Student: A phenylalanine in a loop stands out at this site on a peptidylprolyl isomerase from Nitrospinota bacterium.

The target sequence is: MKDLEKEWNPSAKEVKDEYENNKEKYQTTGKVTAAHIMVMSEKEAKDLLGKLDKDDDFAELAKKYSHAPERQSGGSLGEMTKGQHLKTGLPAIIEETAFMLKAGTYSGVIKSQFGWHIVKTSGKSESRRLPFEEVREAIEKPWRESSEPKV

The starting minibinder, our first reference, is: GEEYDVPKPSKEFLRALIREGLKYFSKEELKRAIRELREEARERVEEYFEIEGIEDSEEIKKIKRLYRAVVFMYWLERKVARRKAEKLEEAAQ

Predicted starting complex, target first:
């Protein structure tokens, strides 16, 4: 009946469907190195952006003007992975912005529940989708381990 | 928006943050942290307005109170989250 049935039970279609339906499970974890400046009004943030556009140093502006505790380290947030904002207490928009930026660039003005921010990303290692062929054998092992969300 | 359109602090947010903090700090530790962070927030806000050369007025005094409250809550959120992460990491070892 099953000309291509594998010894472990998953069909070739089931293996491919697992990969296609769960692509986020089959990718490397991206990381960013980021910093931010937090001020209490949009005008203050726009003024800082103007200074950055004139090549003022981001870390020095953070030390002088930011209200965040990391100002003492030039606004450094260190290295982050996606979802880490739940462990650091950072507003989610800061982490999201850091992952959207090209390395070596800074954001426009963004708002959080705590005020107004400018985010800078100084380094990235990008998330990479693992090609199906690289993960085929891992998927062909016990099927159940890859099918349930974590809560 | 307005030049001083500062986000308003939420009492409900602060209450939830304190409840969360009590899971990972003793009551005395948390009270001390709150006292210290309120003072640090006050000092930072005063320093900022001195750097900007902004003179006090009744409006500026109200803005400073909002700044202090929000800065304090941001610092407390960061401190509670860091402590939580430390405790969960210790329990996993």
């Amino acid at each position: 009946m099953k000309d291509l049935e594998k010894e472990w039970n998953p069909s070739a279609k089931e293996v491919k469907d697992e990969y296609e339906n769960n692509k986020e499970k089959y990718q490397t974890t991206g990381k960013v190195t980021a910093a931010h400046i937090m001020v209490m009004s949009e005008k203050e943030a726009k003024d800082l952006l103007g200074k950055l556009d004139k090549d003022d140093d981001f870390a020095e502006l953070a030390k002088k003007y930011s209200h965040a505790p990391e100002r003492q380290s030039g606004g450094s947030l260190g290295e982050m992975t996606k979802g880490q904002h739940l462990k650091t207490g950072l507003p989610a928009i800061i982490e999201e912005t850091a992952f959207m930026l090209k390395a070596g660039t800074y954001s426009g003005v963004i708002k959080s529940q705590f005020g107004w921010h400018i985010v800078k990303t100084s380094g990235k290692s990008e998330s990479r989708r693992l090609p199906f062929e690289e993960v085929r054998e891992a998927i062909e092992k016990p099927w159940r381990e890859s099918s349930e969300p974590k809560v | 928006g307005e030049e001083y359109d500062v986000p308003k602090p939420s009492k409900e947010f602060l209450r939830a943050l304190i409840r969360e903090g009590l899971k990972y700090f003793s009551k005395e530790e948390l009270k001390r942290a709150i006292r210290e962070l309120r003072e640090e927030a006050r000092e930072r806000v005063e320093e900022y307005f001195e750097i900007e050369g902004i003179e006090d007025s009744e409006e500026i005094k109200k803005i400073k109170r909002l700044y202090r409250a929000v800065v304090f809550m941001y610092w407390l959120e960061r401190k509670v989250a860091r402590r939580k992460a430390e405790k969960l990491e210790e329990a996993a070892q």

How do they meet?

Tutor: That phenylalanine, target F114, touches binder F13 in helix 1 and V70, Y74 and E77 in helix 3. Binder helix 2 lies against target H67 and R71. Every structure and binding verdict here comes from prediction, not measurement.

Student: What happens with Y4→N in the binder's opening loop, F13→N, and A81→D in helix 3?

Tutor: They are predicted to impair binding severely. F13 rests on target F114 and A81 on target T88, so polar replacements may spoil that packing, but no reliable model of the new complex emerges.

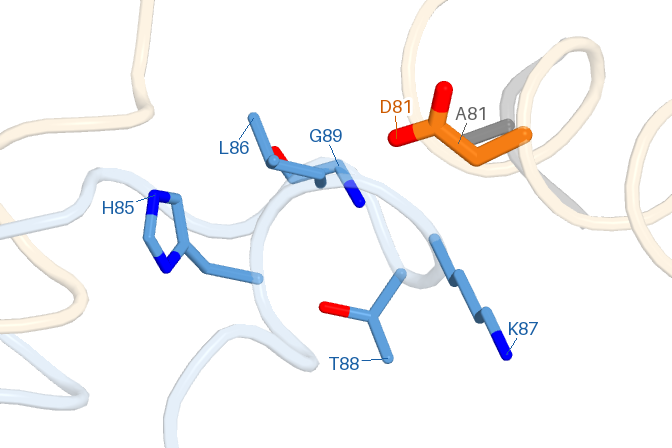
A81→D, overlaid on the reference pose near target K87 and T88, with the old side chain gray, the new orange and target residues blue. These views use one predicted model apiece and draw its polar contacts as dashes; the text goes by what most predictions agree on, which may be fewer bonds.

Student: And E3→S and Y4→S in the loop, with R78→A in helix 3?

Tutor: This design is predicted to destabilize the complex greatly, and its placement is uncertain. R78 forms a salt bridge with target E70 and hydrogen-bonds to the backbone of target T88. Alanine's side chain can do neither, though the loop mutations may also matter.

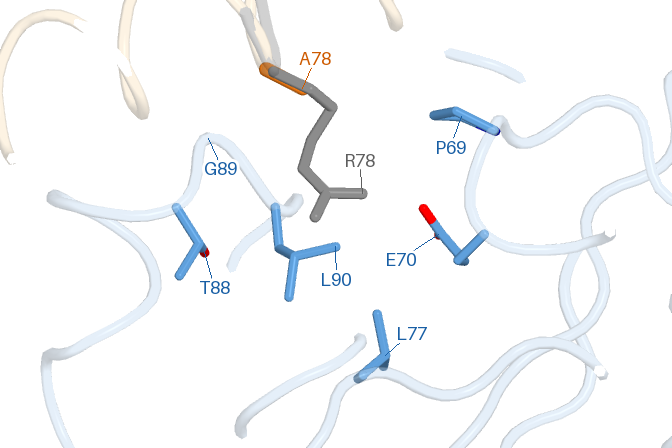
R78→A, overlaid on the reference pose beside target E70, T88 and L90.

Student: What about G1→A and D5→E in the loop, plus Y74→F?

Tutor: They are predicted to impair binding sharply. Y74 nestles among target M38, P69, P91 and F114, hydrogen-bonding to target H36 and E70. Phenylalanine lacks the hydroxyl, but without a trustworthy new structure the cause stays open.

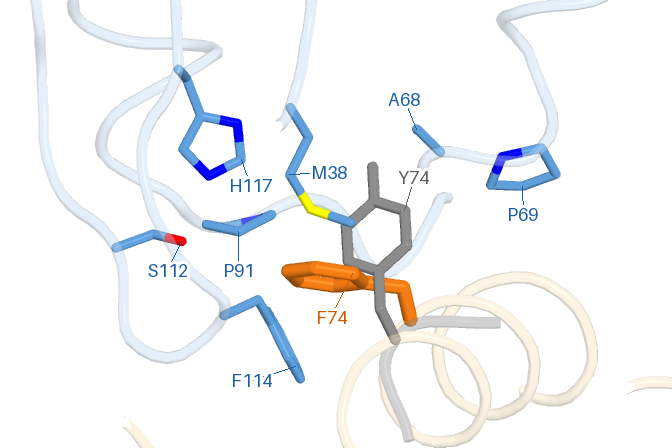
Y74→F, overlaid on the reference pose among target M38, P69, P91 and F114.

Student: Suppose we combine F13→W, R44→Y in helix 2 and W75→F in helix 3?

Tutor: That is predicted to destabilize the complex. W13 still touches target F114, but Y44 trades arginine's hydrogen bonds to the target's K64–S66 backbone for one to target Q72. F75 loses tryptophan's bond to the backbone of target H67, as its ring has no donor.

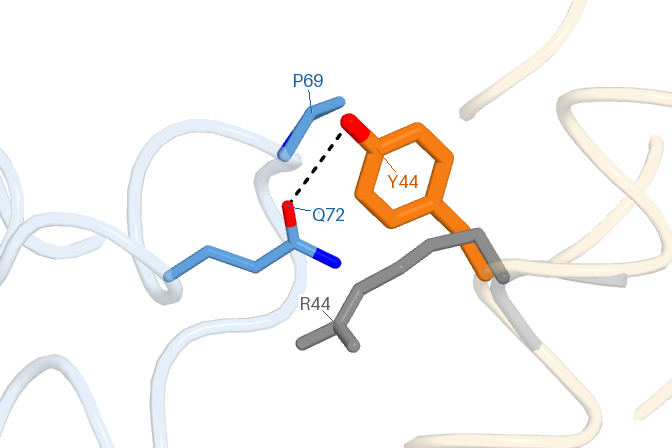
R44→Y near target P69 and Q72, with the old binder overlaid on the new pose.

Student: How does D5→F fare with Y48→S and E52→W in helix 2?

Tutor: The set is predicted to impair binding. F5 gains packing against target M40, and W52 against target E44 and Y65. Serine, however, gives up Y48's hydrogen bond to target E44 and most of its packing, which may outweigh those gains.

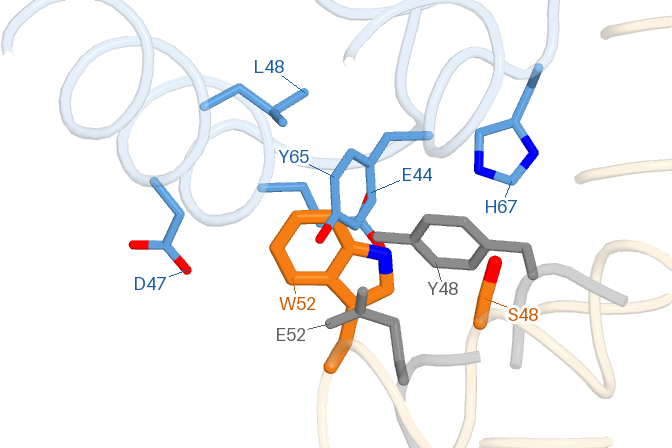
Y48→S and E52→W beside target E44, Y65 and H67.

Student: And D5→E, with Y67→R and M73→L in helix 3?

Tutor: These are predicted to improve binding greatly, and all three enter the reference. R67 keeps tyrosine's contact with target M40 and turns its hydrogen bond to target E44 into a salt bridge. That charge pairing is the likeliest explanation, since positions 5 and 73 only graze the target before and after. Binder Y74 loses its bond to target E70, so that bond seems dispensable.

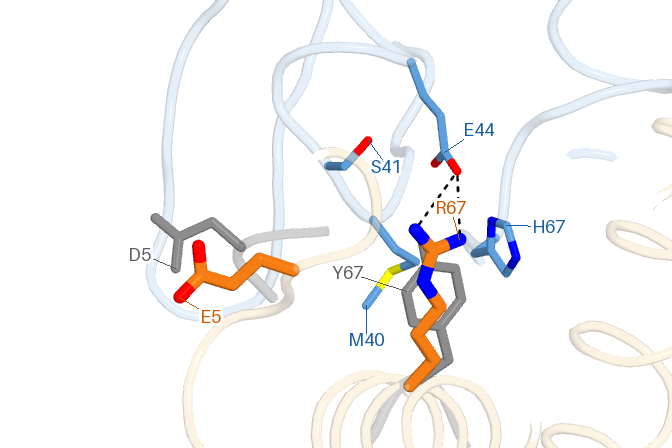
Y67→R and D5→E near target M40, S41 and E44.

Student: What of E47→Y in helix 2, with V71→I and A81→Q in helix 3?

Tutor: They are predicted to destabilize the complex markedly. I71 retains valine's contacts and Q81 adds target G89, but neutral Y47 forfeits the salt bridge to target R71, plausibly the main cost.

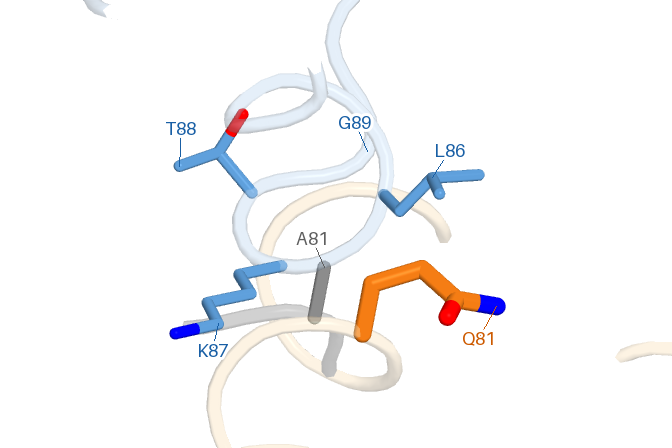
A81→Q beside target K87, T88 and G89.

Student: How about V6→I in the loop, R44→Q and W75→N?

Tutor: This combination is predicted to impair binding heavily. Q44 and N75 both touch target P69, but the hydrogen bonds from these positions to the target backbone disappear. Asparagine may be too short to replace tryptophan.

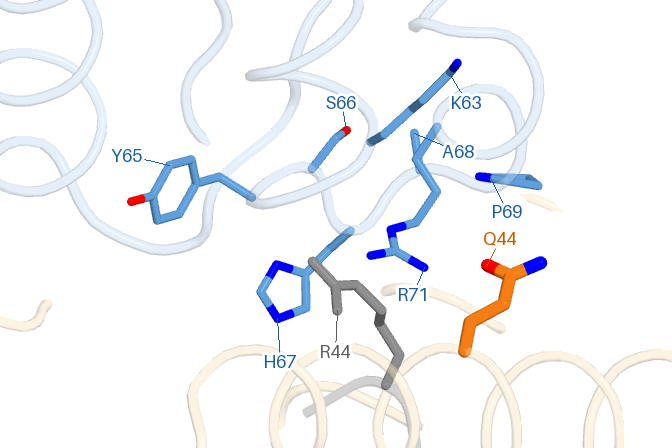
R44→Q near target S66, H67 and P69.

Student: What do R67→S, Y74→W and R82→V, all in helix 3, do?

Tutor: They are predicted to destabilize the complex severely, leaving no dependable pose. Serine cannot keep the salt bridge to target E44, and tryptophan may crowd Y74's niche. R82 only brushes target K87 beforehand.

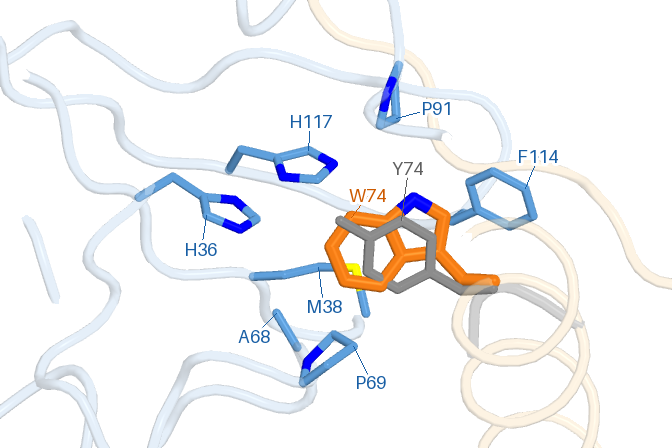
Y74→W, overlaid on the reference pose among target H36, M38, P91 and F114.

Student: And E3→L, R44→H and A81→D?

Tutor: The trio is predicted to impair binding drastically. Histidine may not reach the target backbone as R44 does, and aspartate would put a charge against target T88. Both ideas are tentative, because the binder cannot be placed with confidence.

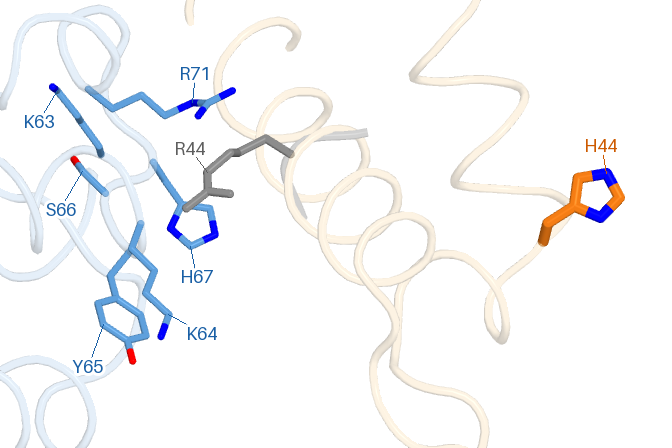
R44→H, overlaid on the reference pose near target K64, S66 and R71.

Student: What follows from E2→P in the loop, with W75→Y and E77→Q in helix 3?

Tutor: This design is predicted to stabilize the complex and becomes the reference. Y75 preserves the hydrogen bond to the backbone of target H67, which F75 and N75 lose. Q77 keeps glutamate's packing, and its amide adds a bond to the backbone of target G89. Position 2 makes no lasting contact either way.

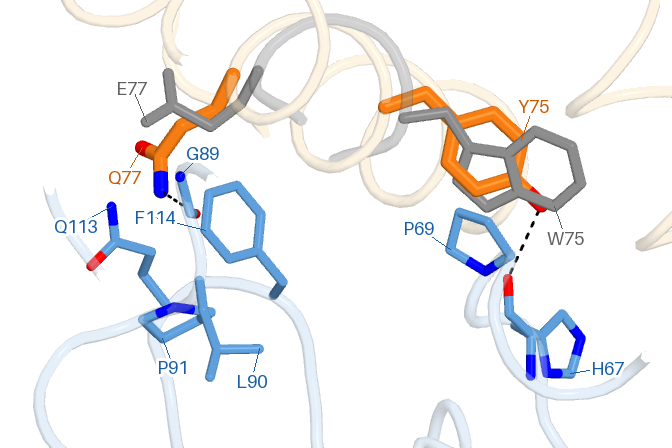
W75→Y and E77→Q near target H67, P69, G89 and F114.

Student: How do F13→M, V71→F and R78→Q compare?

Tutor: They are predicted to impair binding strongly. M13 still meets target F114, while F71 swaps target M40 for M38. Q78 loses both the salt bridge to target E70 and the bond to target T88, again suggesting that arginine matters here.

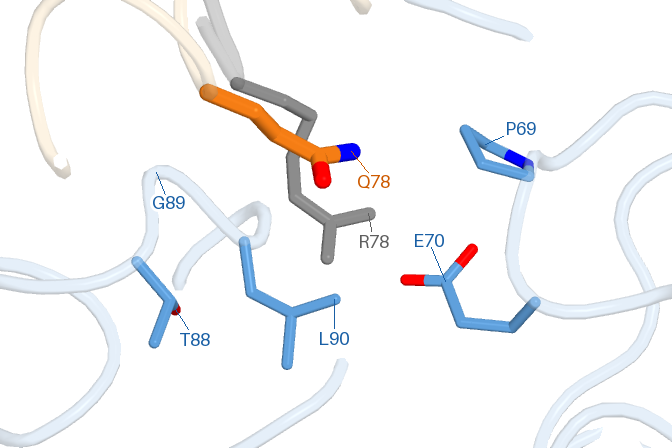
R78→Q beside target E70, T88 and G89.

Student: And V71→F with E5→R and Y48→F?

Tutor: Together they are predicted to destabilize the complex greatly. Position 5 stays peripheral, but F48 loses the hydrogen bond to target E44 and the contact with target Y65. F71 adds target M38, yet may be too bulky for valine's place.

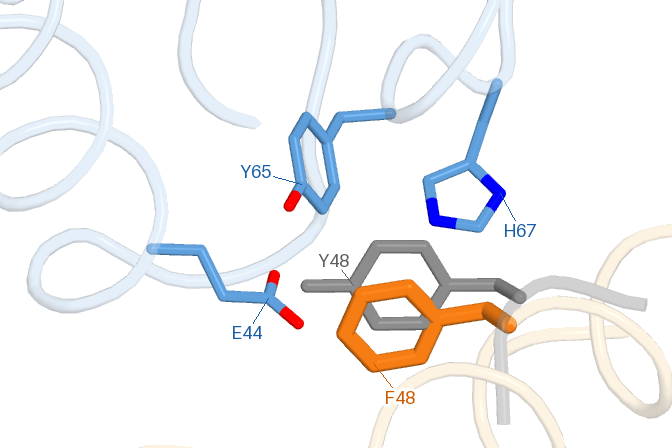
Y48→F beside target E44, Y65 and H67.

Student: What about R44→Y, E52→F and R82→Q?

Tutor: These are predicted to impair binding sharply. F52 gains packing against target K64 and Y65, and Q82 a backbone bond with target K87. Y44 keeps target R71 but loses target H67 and arginine's backbone bonds, perhaps cancelling the gains.

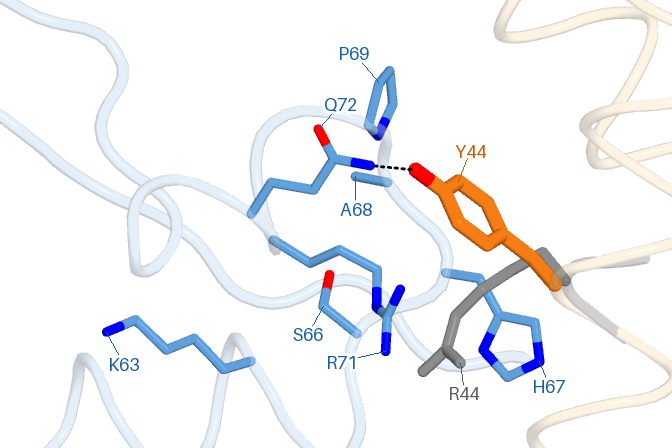
R44→Y near target S66, H67 and R71.

Student: And V6→S, F13→L and R44→V?

Tutor: They are predicted to improve binding, and the reference takes all three. L13 stays on target F114, while S6 eases off target M40 and binder P7 gains that contact. V44 drops the backbone bonds too, so they appear optional. Unlike tyrosine or glutamine, it still packs against both target H67 and R71, and it removes a positive charge beside the latter. That may explain the gain, though no design isolates it.

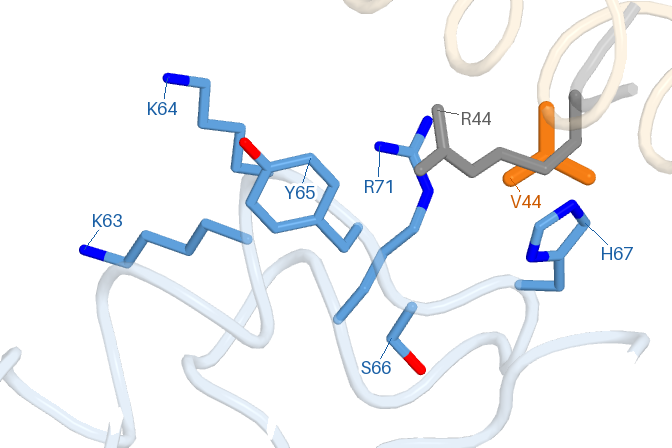
R44→V beside target H67 and R71.

Student: Which design is best overall?

Tutor: This one, which is predicted to improve binding greatly over the start and has a confidently modelled interface. It carries E2→P, D5→E, V6→S, F13→L, R44→V, Y67→R, M73→L, W75→Y and E77→Q.

Its sequence is: GPEYESPKPSKELLRALIREGLKYFSKEELKRAIRELREEAREVVEEYFEIEGIEDSEEIKKIKRLRRAVVFLYYLQRKVARRKAEKLEEAAQ

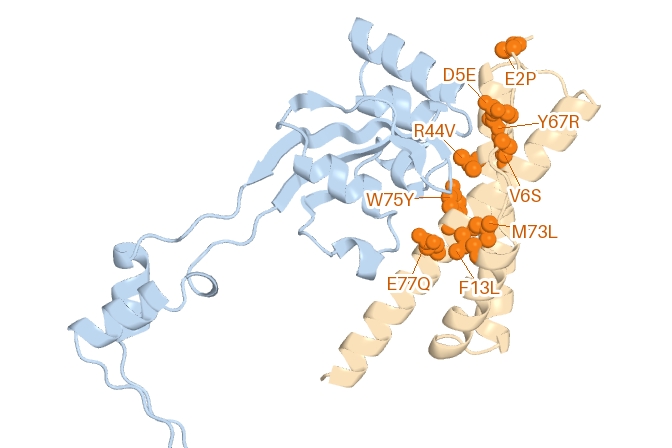
The whole final complex, with the target pale blue, the binder pale orange and side chains that differ from the start as orange spheres.

Student: So what does this target want from a binder?

Tutor: The predictions favor an interface carried by helices 2 and 3, with complementary charges: binder E47 against target R71, binder R67 against target E44, and binder R78 against target E70. They favor nonpolar packing from binder L13 and V70 on target F114, and compact valines at 44 and 71 around target H67. Tyrosine suits 48, 74 and 75, and donors at 75 and 77 can pair with the target backbone.

They disfavor breaking those salt bridges, replacing Y48 or Y74, enlarging V71 or A81, and putting tyrosine, histidine or glutamine at 44. Because the mutations come in groups, each of these preferences remains an inference.